# Mutating a minibinder against PTS fructose transporter subunit IIA

Our target is PTS fructose transporter subunit IIA, from Enterobacteriaceae.

Here is the target sequence: MAALTASCIDLNIQGNGAYSVLKQLATMALQNGFITDSHQFLQTLLLREKMHSTGFGSGVAVPHGKSACVKQPFVLFARKAQAIDWKASDGEDVNCWICLGVPQSGEEDQVKIIGTLCRKIIHQDFIHQLQQGDADQVLALLNQTLSS

And here is the starting minibinder: MSERERERLRARLRPALRRFLREMKGQANAIKAKIRRARERGETGSPEFSFYKREFRFFYLLHMLLRDNEPIVVRVLLKRAISQ

This is the structural model for those sequences.
Amino acid sequence: MAALTASCIDLNIQGNGAYSVLKQLATMALQNGFITDSHQFLQTLLLREKMHSTGFGSGVAVPHGKSACVKQPFVLFARKAQAIDWKASDGEDVNCWICLGVPQSGEEDQVKIIGTLCRKIIHQDFIHQLQQGDADQVLALLNQTLSS
Amino acid sequence: MSERERERLRARLRPALRRFLREMKGQANAIKAKIRRARERGETGSPEFSFYKREFRFFYLLHMLLRDNEPIVVRVLLKRAISQ
Repeated sequence: MAALTASCIDLNIQGNGAYSVLKQLATMALQNGFITDSHQFLQTLLLREKMHSTGFGSGVAVPHGKSACVKQPFVLFARKAQAIDWKASDGEDVNCWICLGVPQSGEEDQVKIIGTLCRKIIHQDFIHQLQQGDADQVLALLNQTLSS
Repeated sequence: MSERERERLRARLRPALRRFLREMKGQANAIKAKIRRARERGETGSPEFSFYKREFRFFYLLHMLLRDNEPIVVRVLLKRAISQ
């Protein structure tokens, strides 16, 4: 997986619902050249959330999907000033999204990337940096976390 | 390894993974109950509450990861068993 660039981070996304947030994430993926079809990727993300929320707690969700429209494994980060309902398992609203996309054959990359995030998200200081850091700080944090 | 041997290994790996997932969900649910009780008592500022929230995030995300990728996890485990 290539390193995240500044265009993979958006700390001031808008909207008041899951559809709006996931659409912006799919648009970001398209604009970065990671996917060939933003509507197809959006549907993949929506279907995944419908199974059960990716909001794992403390204001963070991990929308993710495997799709033929994904050209390479990627991670995006989005933050919102005002948290919104994501049906998170701890009952808290979500204001940070770590979005992961992988190609149809990218199953091992998906497991590796989410597994790496698991080891970091258990630390409240990691969560705090995602919620409070500026773009450069968040970008550096995610690249440090996801580098081999 | 023959295709029949692969299928037998797959048949053993799926239930083992599903049992592990049930155990992890049980751990997450137990921790969620501790969080709920701490909120009801107004004890949300304690080190124990912070610890429970951290444990919950771990087990929930790990359970979500493995459940979402059950066929892929089985395939990866099978591939590693074949390559020894």

Every structure here is computed, and every binding outcome is inferred from those structures rather than measured.

## Arg57→Gln

After Arg57→Gln, in the binder's second helix, the predicted affinity for the target is lower. Neither the starting design nor this variant can be placed reliably on the target, so we have no trustworthy contacts to explain the drop. The starting design remains the running best.

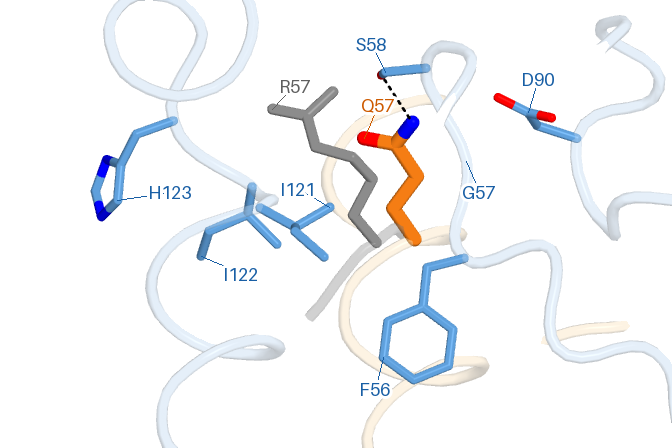
Binder Arg57→Gln, with the old side chain in gray, the new one in orange, and target residues including Phe56, Ser58 and Ile122 in blue. Throughout, dashed lines are the polar contacts of just the one model drawn; some don't hold up in repeat predictions, and the text doesn't count them.

## Phe56→Tyr

A change is made to the binder: Phe56→Tyr. The predicted outcome for binding is essentially no change. This variant does settle into a defined position, where the tyrosine, on the second helix, lies against target Ser89 and Asp90 and hydrogen-bonds to the serine. A hydroxyl seems a reasonable partner for that polar loop, but plausible contacts need not add up to a better design. We keep the starting sequence.

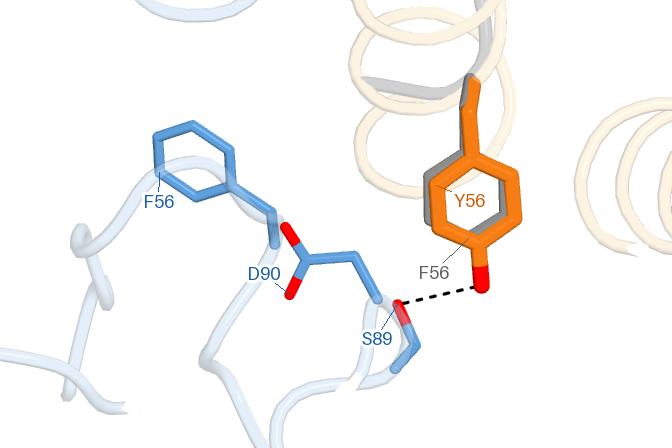
Binder Phe56→Tyr beside target Phe56, Ser89 and Asp90.

## Pro71→Asp

Now take Pro71→Asp and binding to the target: the predicted direction is sharply upward. The binder goes from an uncertain placement to a defined one, yet its Asp71 makes no lasting contact with the target. So why the gain? Position 71 lies in the second helix, and proline, lacking a backbone amide hydrogen, tends to disrupt helices. We can infer that removing it helps this helix present its binding face. This variant becomes the running best.

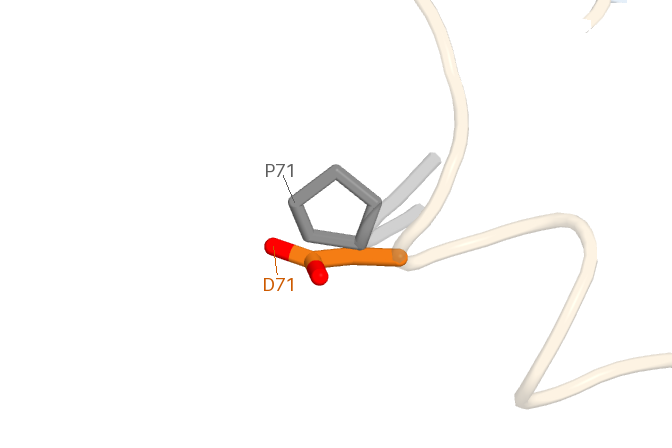
Binder Pro71→Asp, with no target residue near enough to draw.

## Met64→Ile

For Met64→Ile, the computed binding outlook is strongly negative. In the running best, this second-helix methionine rests against target Thr54 and His64. With isoleucine, the binder no longer has a dependable position. Both side chains are hydrophobic, so shape is the likely issue: methionine is long and flexible, while isoleucine branches right beside the backbone and may not reach into the same space.

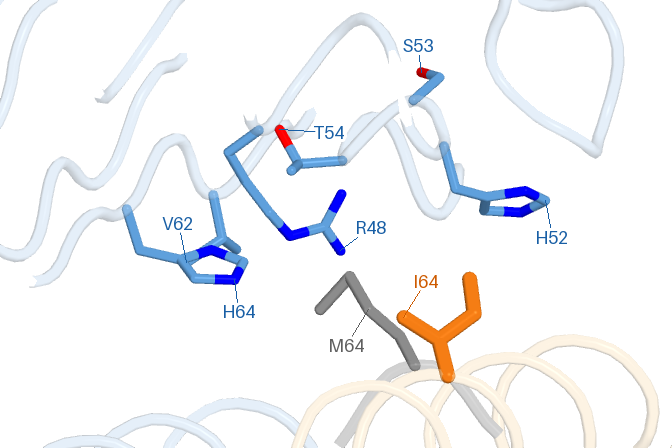
Binder Met64→Ile among target residues including Arg48, Thr54 and His64.

## Asp68→Asn

Probably, going by the prediction, Asp68→Asn leaves the binder holding the target far less tightly. One helical turn past binder Met64, the aspartate forms a salt bridge with target Arg48 and a hydrogen bond to target His64. Asparagine is nearly the same size but neutral, and with it the complex becomes uncertain. That suggests the negative charge itself matters here, and Asp68 stays.

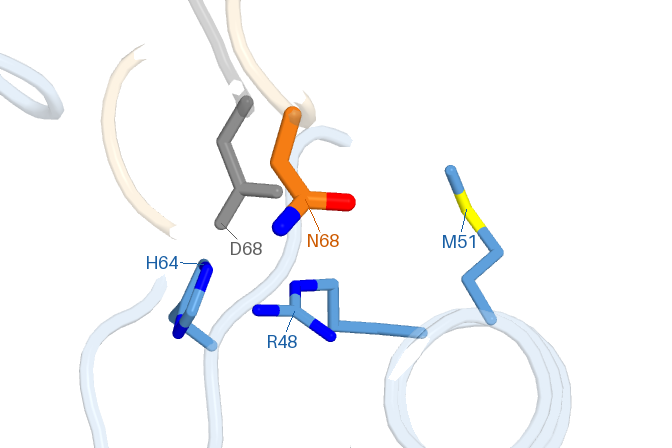
Binder Asp68→Asn near target Arg48, Met51 and His64.

## Lys53→Tyr

With Lys53→Tyr, the modelled binder appears to bind the target much less tightly. The lysine, early in the second helix, makes a salt bridge with target Glu92. Tyrosine instead leans on target Ser58 and Asp90, hydrogen-bonding to the serine's backbone and to the aspartate.

Other contacts shift too. Binder Arg57 leaves target Ile122 for the backbone of Ile121, and binder Phe58 and Leu62 pick up target Cys118. Apparently these additions cannot make up for the lost charge pair and the rearrangement, so we keep the lysine.

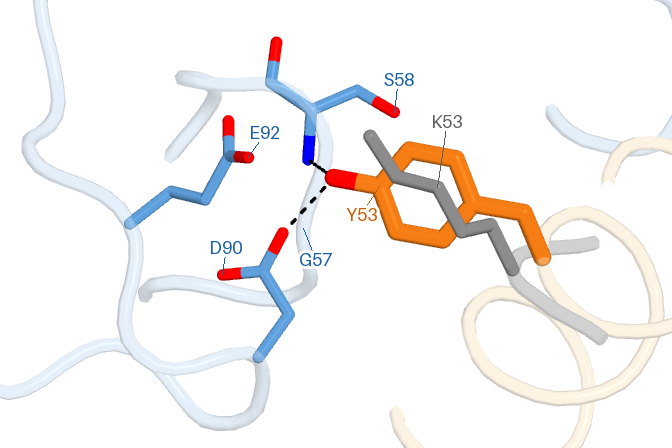
Binder Lys53→Tyr with target Gly57, Ser58, Asp90 and Glu92.

## Leu65→Gln

After Leu65→Gln, the computed affinity for the target is far lower. The leucine reaches from the second helix to Val111 and Ile114, a hydrophobic patch on a target helix. With glutamine, no clear binding arrangement emerges. A likely reason is that burying an amide here would strip away its water without supplying hydrogen-bond partners. Leucine is retained.

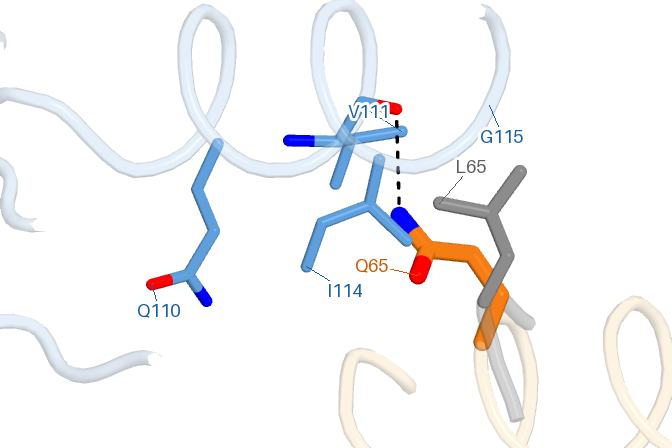
Binder Leu65→Gln facing target Gln110, Val111, Ile114 and Gly115.

## Arg57→Thr

The binder now receives Arg57→Thr, and the predicted outcome for binding is a steep decline. In the running best, we can see what the arginine does. It lies against target Phe56, Gly57, Ile122 and Ile127, while hydrogen-bonding to target Ser58, Gln124 and the backbone of Ile122. The threonine variant cannot be positioned with confidence. Its short, branched side chain presumably cannot span this site, though that alone doesn't tell us whether packing or hydrogen bonding matters more.

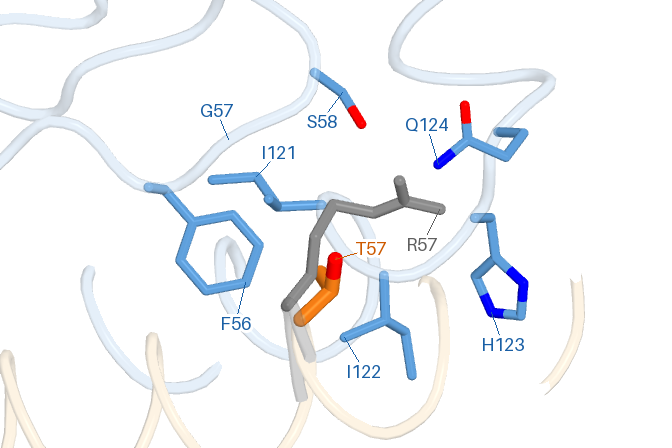
Binder Arg57→Thr among target residues including Phe56, Ser58, Ile122 and Gln124.

## Arg54→Glu

Consider Arg54→Glu and binding to the target: the computed direction is downward. This second-helix arginine rests on target Ile122, whereas glutamate only grazes target Ile122, His123 and Gln124. The shorter side chain may simply cover that loop less well, although the charge also reverses and we cannot separate the two effects. The running best still carries only Pro71→Asp.

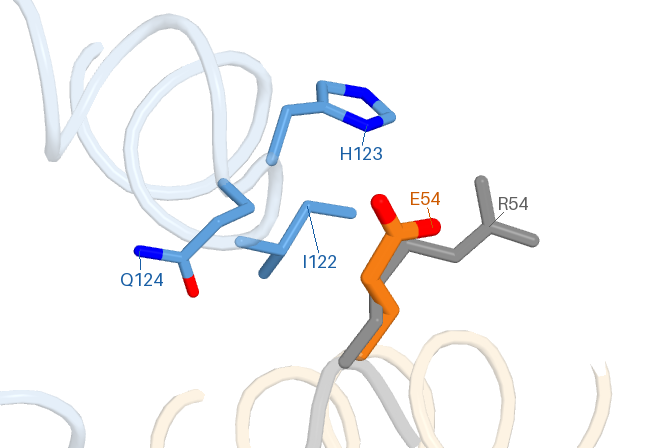
Binder Arg54→Glu next to target Ile122, His123 and Gln124.

## Tyr60→Lys

The predicted binding outlook for Tyr60→Lys is likely negative. From the middle of the second helix, the tyrosine hydrogen-bonds to the backbone of target Ser53 and sits against target Phe56 and Ser89. Lysine keeps only the contact with Phe56. Meanwhile, binder Leu61 gains target Ile114 and Leu117, and binder Arg57 trades target Ile122 for the backbone of Ile121. A flexible, charged chain seems a poor substitute for the broad ring and its hydroxyl, and we set it aside.

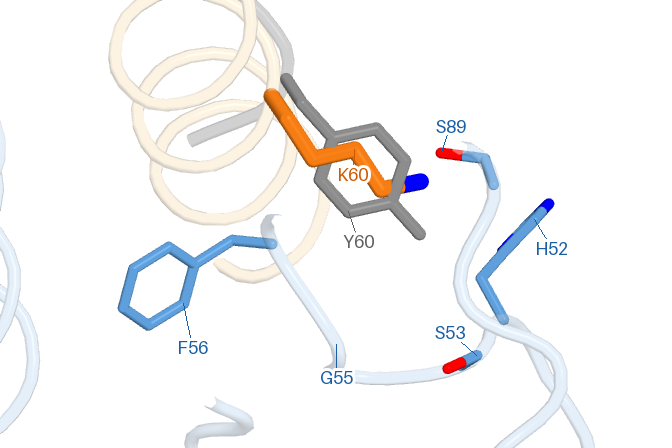
Binder Tyr60→Lys with target residues including Ser53, Phe56 and Ser89.

## Phe56→His

Phe56→His probably leaves the binder binding the target more tightly, as modelled. Both the old ring and the new one lie against target Ser89 and Asp90, so the contacts alone do not explain the gain. Histidine is smaller and more polar, which may suit a serine and an aspartate. Tyrosine brought no gain at this position, though it was tried while the binder still had Pro71. His56 joins Asp71 in the running best.

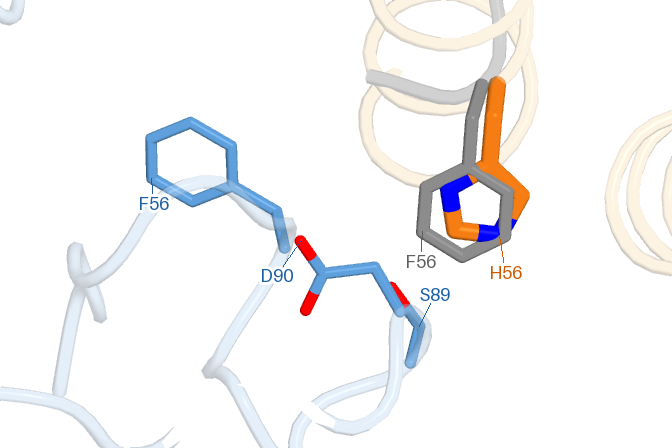
Binder Phe56→His beside target Phe56, Ser89 and Asp90.

## Lys34→Ala

With Lys34→Ala, the binder appears in the prediction to bind the target about as tightly. Here we are on the binder's first helix, and neither lysine nor alanine keeps up any contact with the target. Losing this charge and most of the side chain seems to matter little, and the mutation is not carried forward.

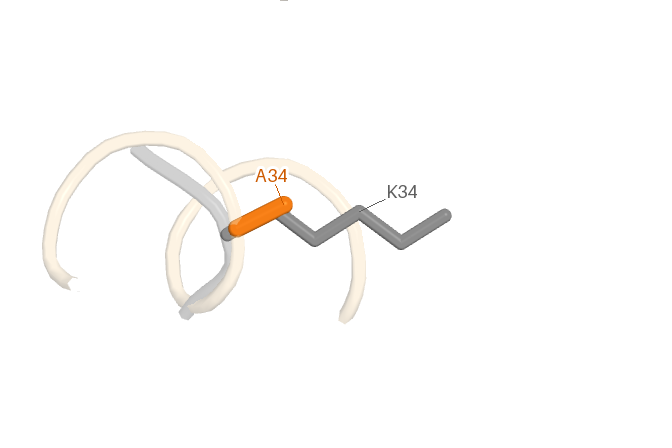
Binder Lys34→Ala, with no target residue within drawing range.

## Lys53→Arg

After Lys53→Arg, the expected affinity for the target is about the same. Arginine preserves the salt bridge to target Glu92 and adds a hydrogen bond to target Ser58. Set beside the tyrosine variant, this suggests that the positive charge is the useful feature, and that an extra hydrogen bond buys little. The running best keeps its lysine.

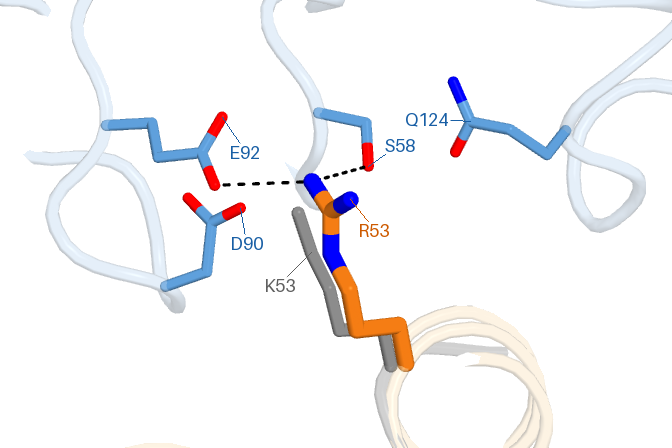
Binder Lys53→Arg near target Ser58, Asp90, Glu92 and Gln124.

## Tyr60→Asn

The next change to the binder is Tyr60→Asn, and the computed outcome for binding is a decline. Asparagine still touches target Phe56 and Ser89, but it hydrogen-bonds to the backbone of target Phe56 instead of Ser53. Binder Arg39 also loses its hydrogen bond to the backbone of target Asp90. Since lysine and asparagine both fall short, tyrosine's combination of ring surface and reach is probably what this site favors.

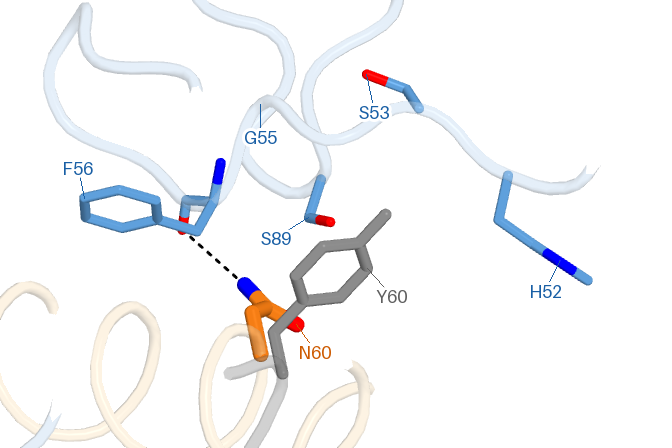
Binder Tyr60→Asn with target residues including Ser53, Gly55, Phe56 and Ser89.

## Arg57→Met

Turning to Arg57→Met and binding to the target, the predicted direction is upward. Methionine gives up the arginine's hydrogen bonds but preserves its packing against target Phe56, Gly57, Ile122 and Ile127. Around it, binder Arg54 gains target His123, binder Phe58 gains target Cys118, and binder Leu61 gains target Val62. In exchange, binder Arg39 loses its links to target Asp90 and Glu92, and binder His56 comes off that same Asp90.

We can infer that this site prefers a long, nonpolar side chain. Arginine offers some of that along its stem, whereas threonine is short and glutamine brings a polar amide. Met57 enters the running best, alongside His56 and Asp71.

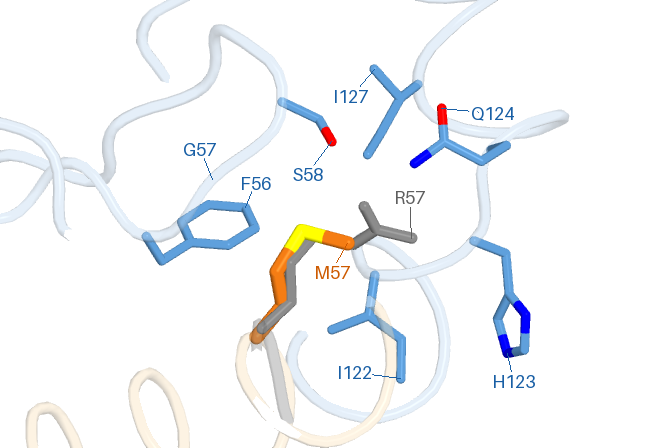
Binder Arg57→Met among target residues including Phe56, Gly57, Ile122 and Ile127.

## Ile31→Leu

For Ile31→Leu, the modelled binding outlook is likely neutral. This swaps one hydrophobic side chain for its isomer in the first helix, and neither engages the target consistently. The binder presumably accommodates either shape, and the running best is unchanged.

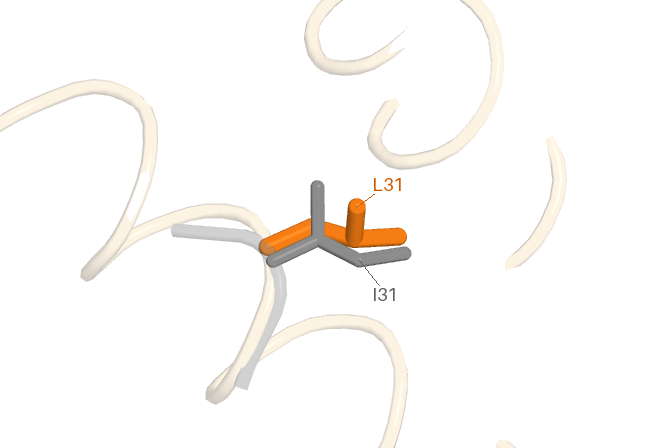
Binder Ile31→Leu, with no target residue close enough to appear.

## Lys53→Arg alongside Met57

In the binder carrying Met57, Lys53→Arg is predicted to leave binding about as tight as before. Where lysine pairs with target Glu92, arginine now forms salt bridges with both Asp90 and Glu92 and hydrogen-bonds to target Ser58. The network looks richer, but polar contacts compete with water, which may be why it brings no clear benefit. Lysine stays.

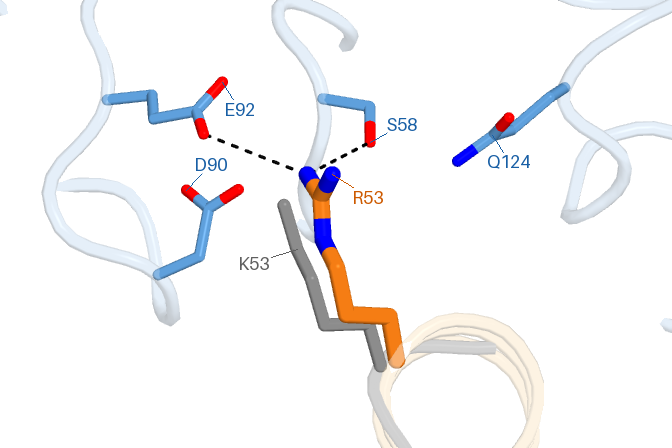
Binder Lys53→Arg shown with target Ser58, Asp90, Glu92 and Gln124.

## Met64→Ile alongside His56 and Met57

With Met64→Ile in this background, the modelled binder appears to bind the target far less tightly. The methionine nestles against target Arg48, Thr54 and His64, and isoleucine once more leaves the binder's placement unresolved. Gains elsewhere on the helix do not rescue the mutation, which strengthens the inference that this spot needs methionine's reach and flexibility.

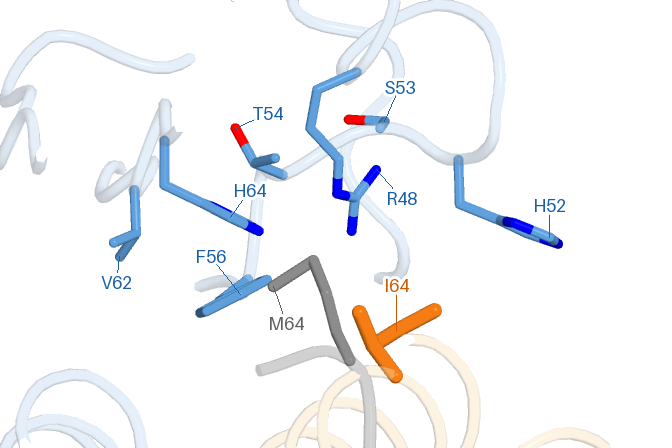
Binder Met64→Ile surrounded by target residues including Arg48, Thr54, Val62 and His64.

## Pro71→Asp, Phe56→His and Arg57→Met together

The best design overall carries Pro71→Asp, Phe56→His and Arg57→Met. It is predicted to bind far better than the starting design, and its interface is modelled with confidence.

Here is its sequence: MSERERERLRARLRPALRRFLREMKGQANAIKAKIRRARERGETGSPEFSFYKREHMFFYLLHMLLRDNEDIVVRVLLKRAISQ

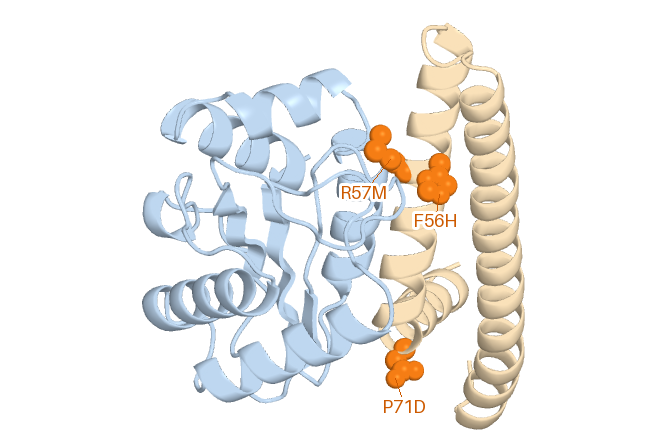
The whole final complex, with the target in pale blue, the binder in pale orange, and the mutated side chains His56, Met57 and Asp71 as orange spheres.

So what does this target want from a binder? The predictions favor a long helix with a hydrophobic face. Binder Met57 fits between target Phe56 and Ile122, while binder Phe58, Leu61 and Leu62 gather around target Cys118. Further along, binder Leu65 and Leu66 cover target Ile114, and binder Ile72 and Val76 meet target Glu108 and Val111. Within this group only positions 57 and 65 were mutated, so the case for the others rests on modelled contacts. Alongside them, the predictions favor arginine at binder position 54, histidine at 56, tyrosine at 60 and flexible methionine at 64.

They also favor matching charges around that face: lysine or arginine at binder position 53 for target Glu92, and aspartate at binder position 68 for target Arg48 and His64. Binder Lys79 pairs with target Glu108 as well, though no variant tests it.

What the predictions disfavor in the binder is proline at 71, short branched side chains at 57 or 64, glutamine at 57 or 65, glutamate at 54, losing the ring at 60, and removing the charge at 53 or 68. Extra hydrogen bonds alone bring little predicted benefit here. The favored design appears to rest on a well-formed helix, nonpolar side chains of the right shape and well-placed charges.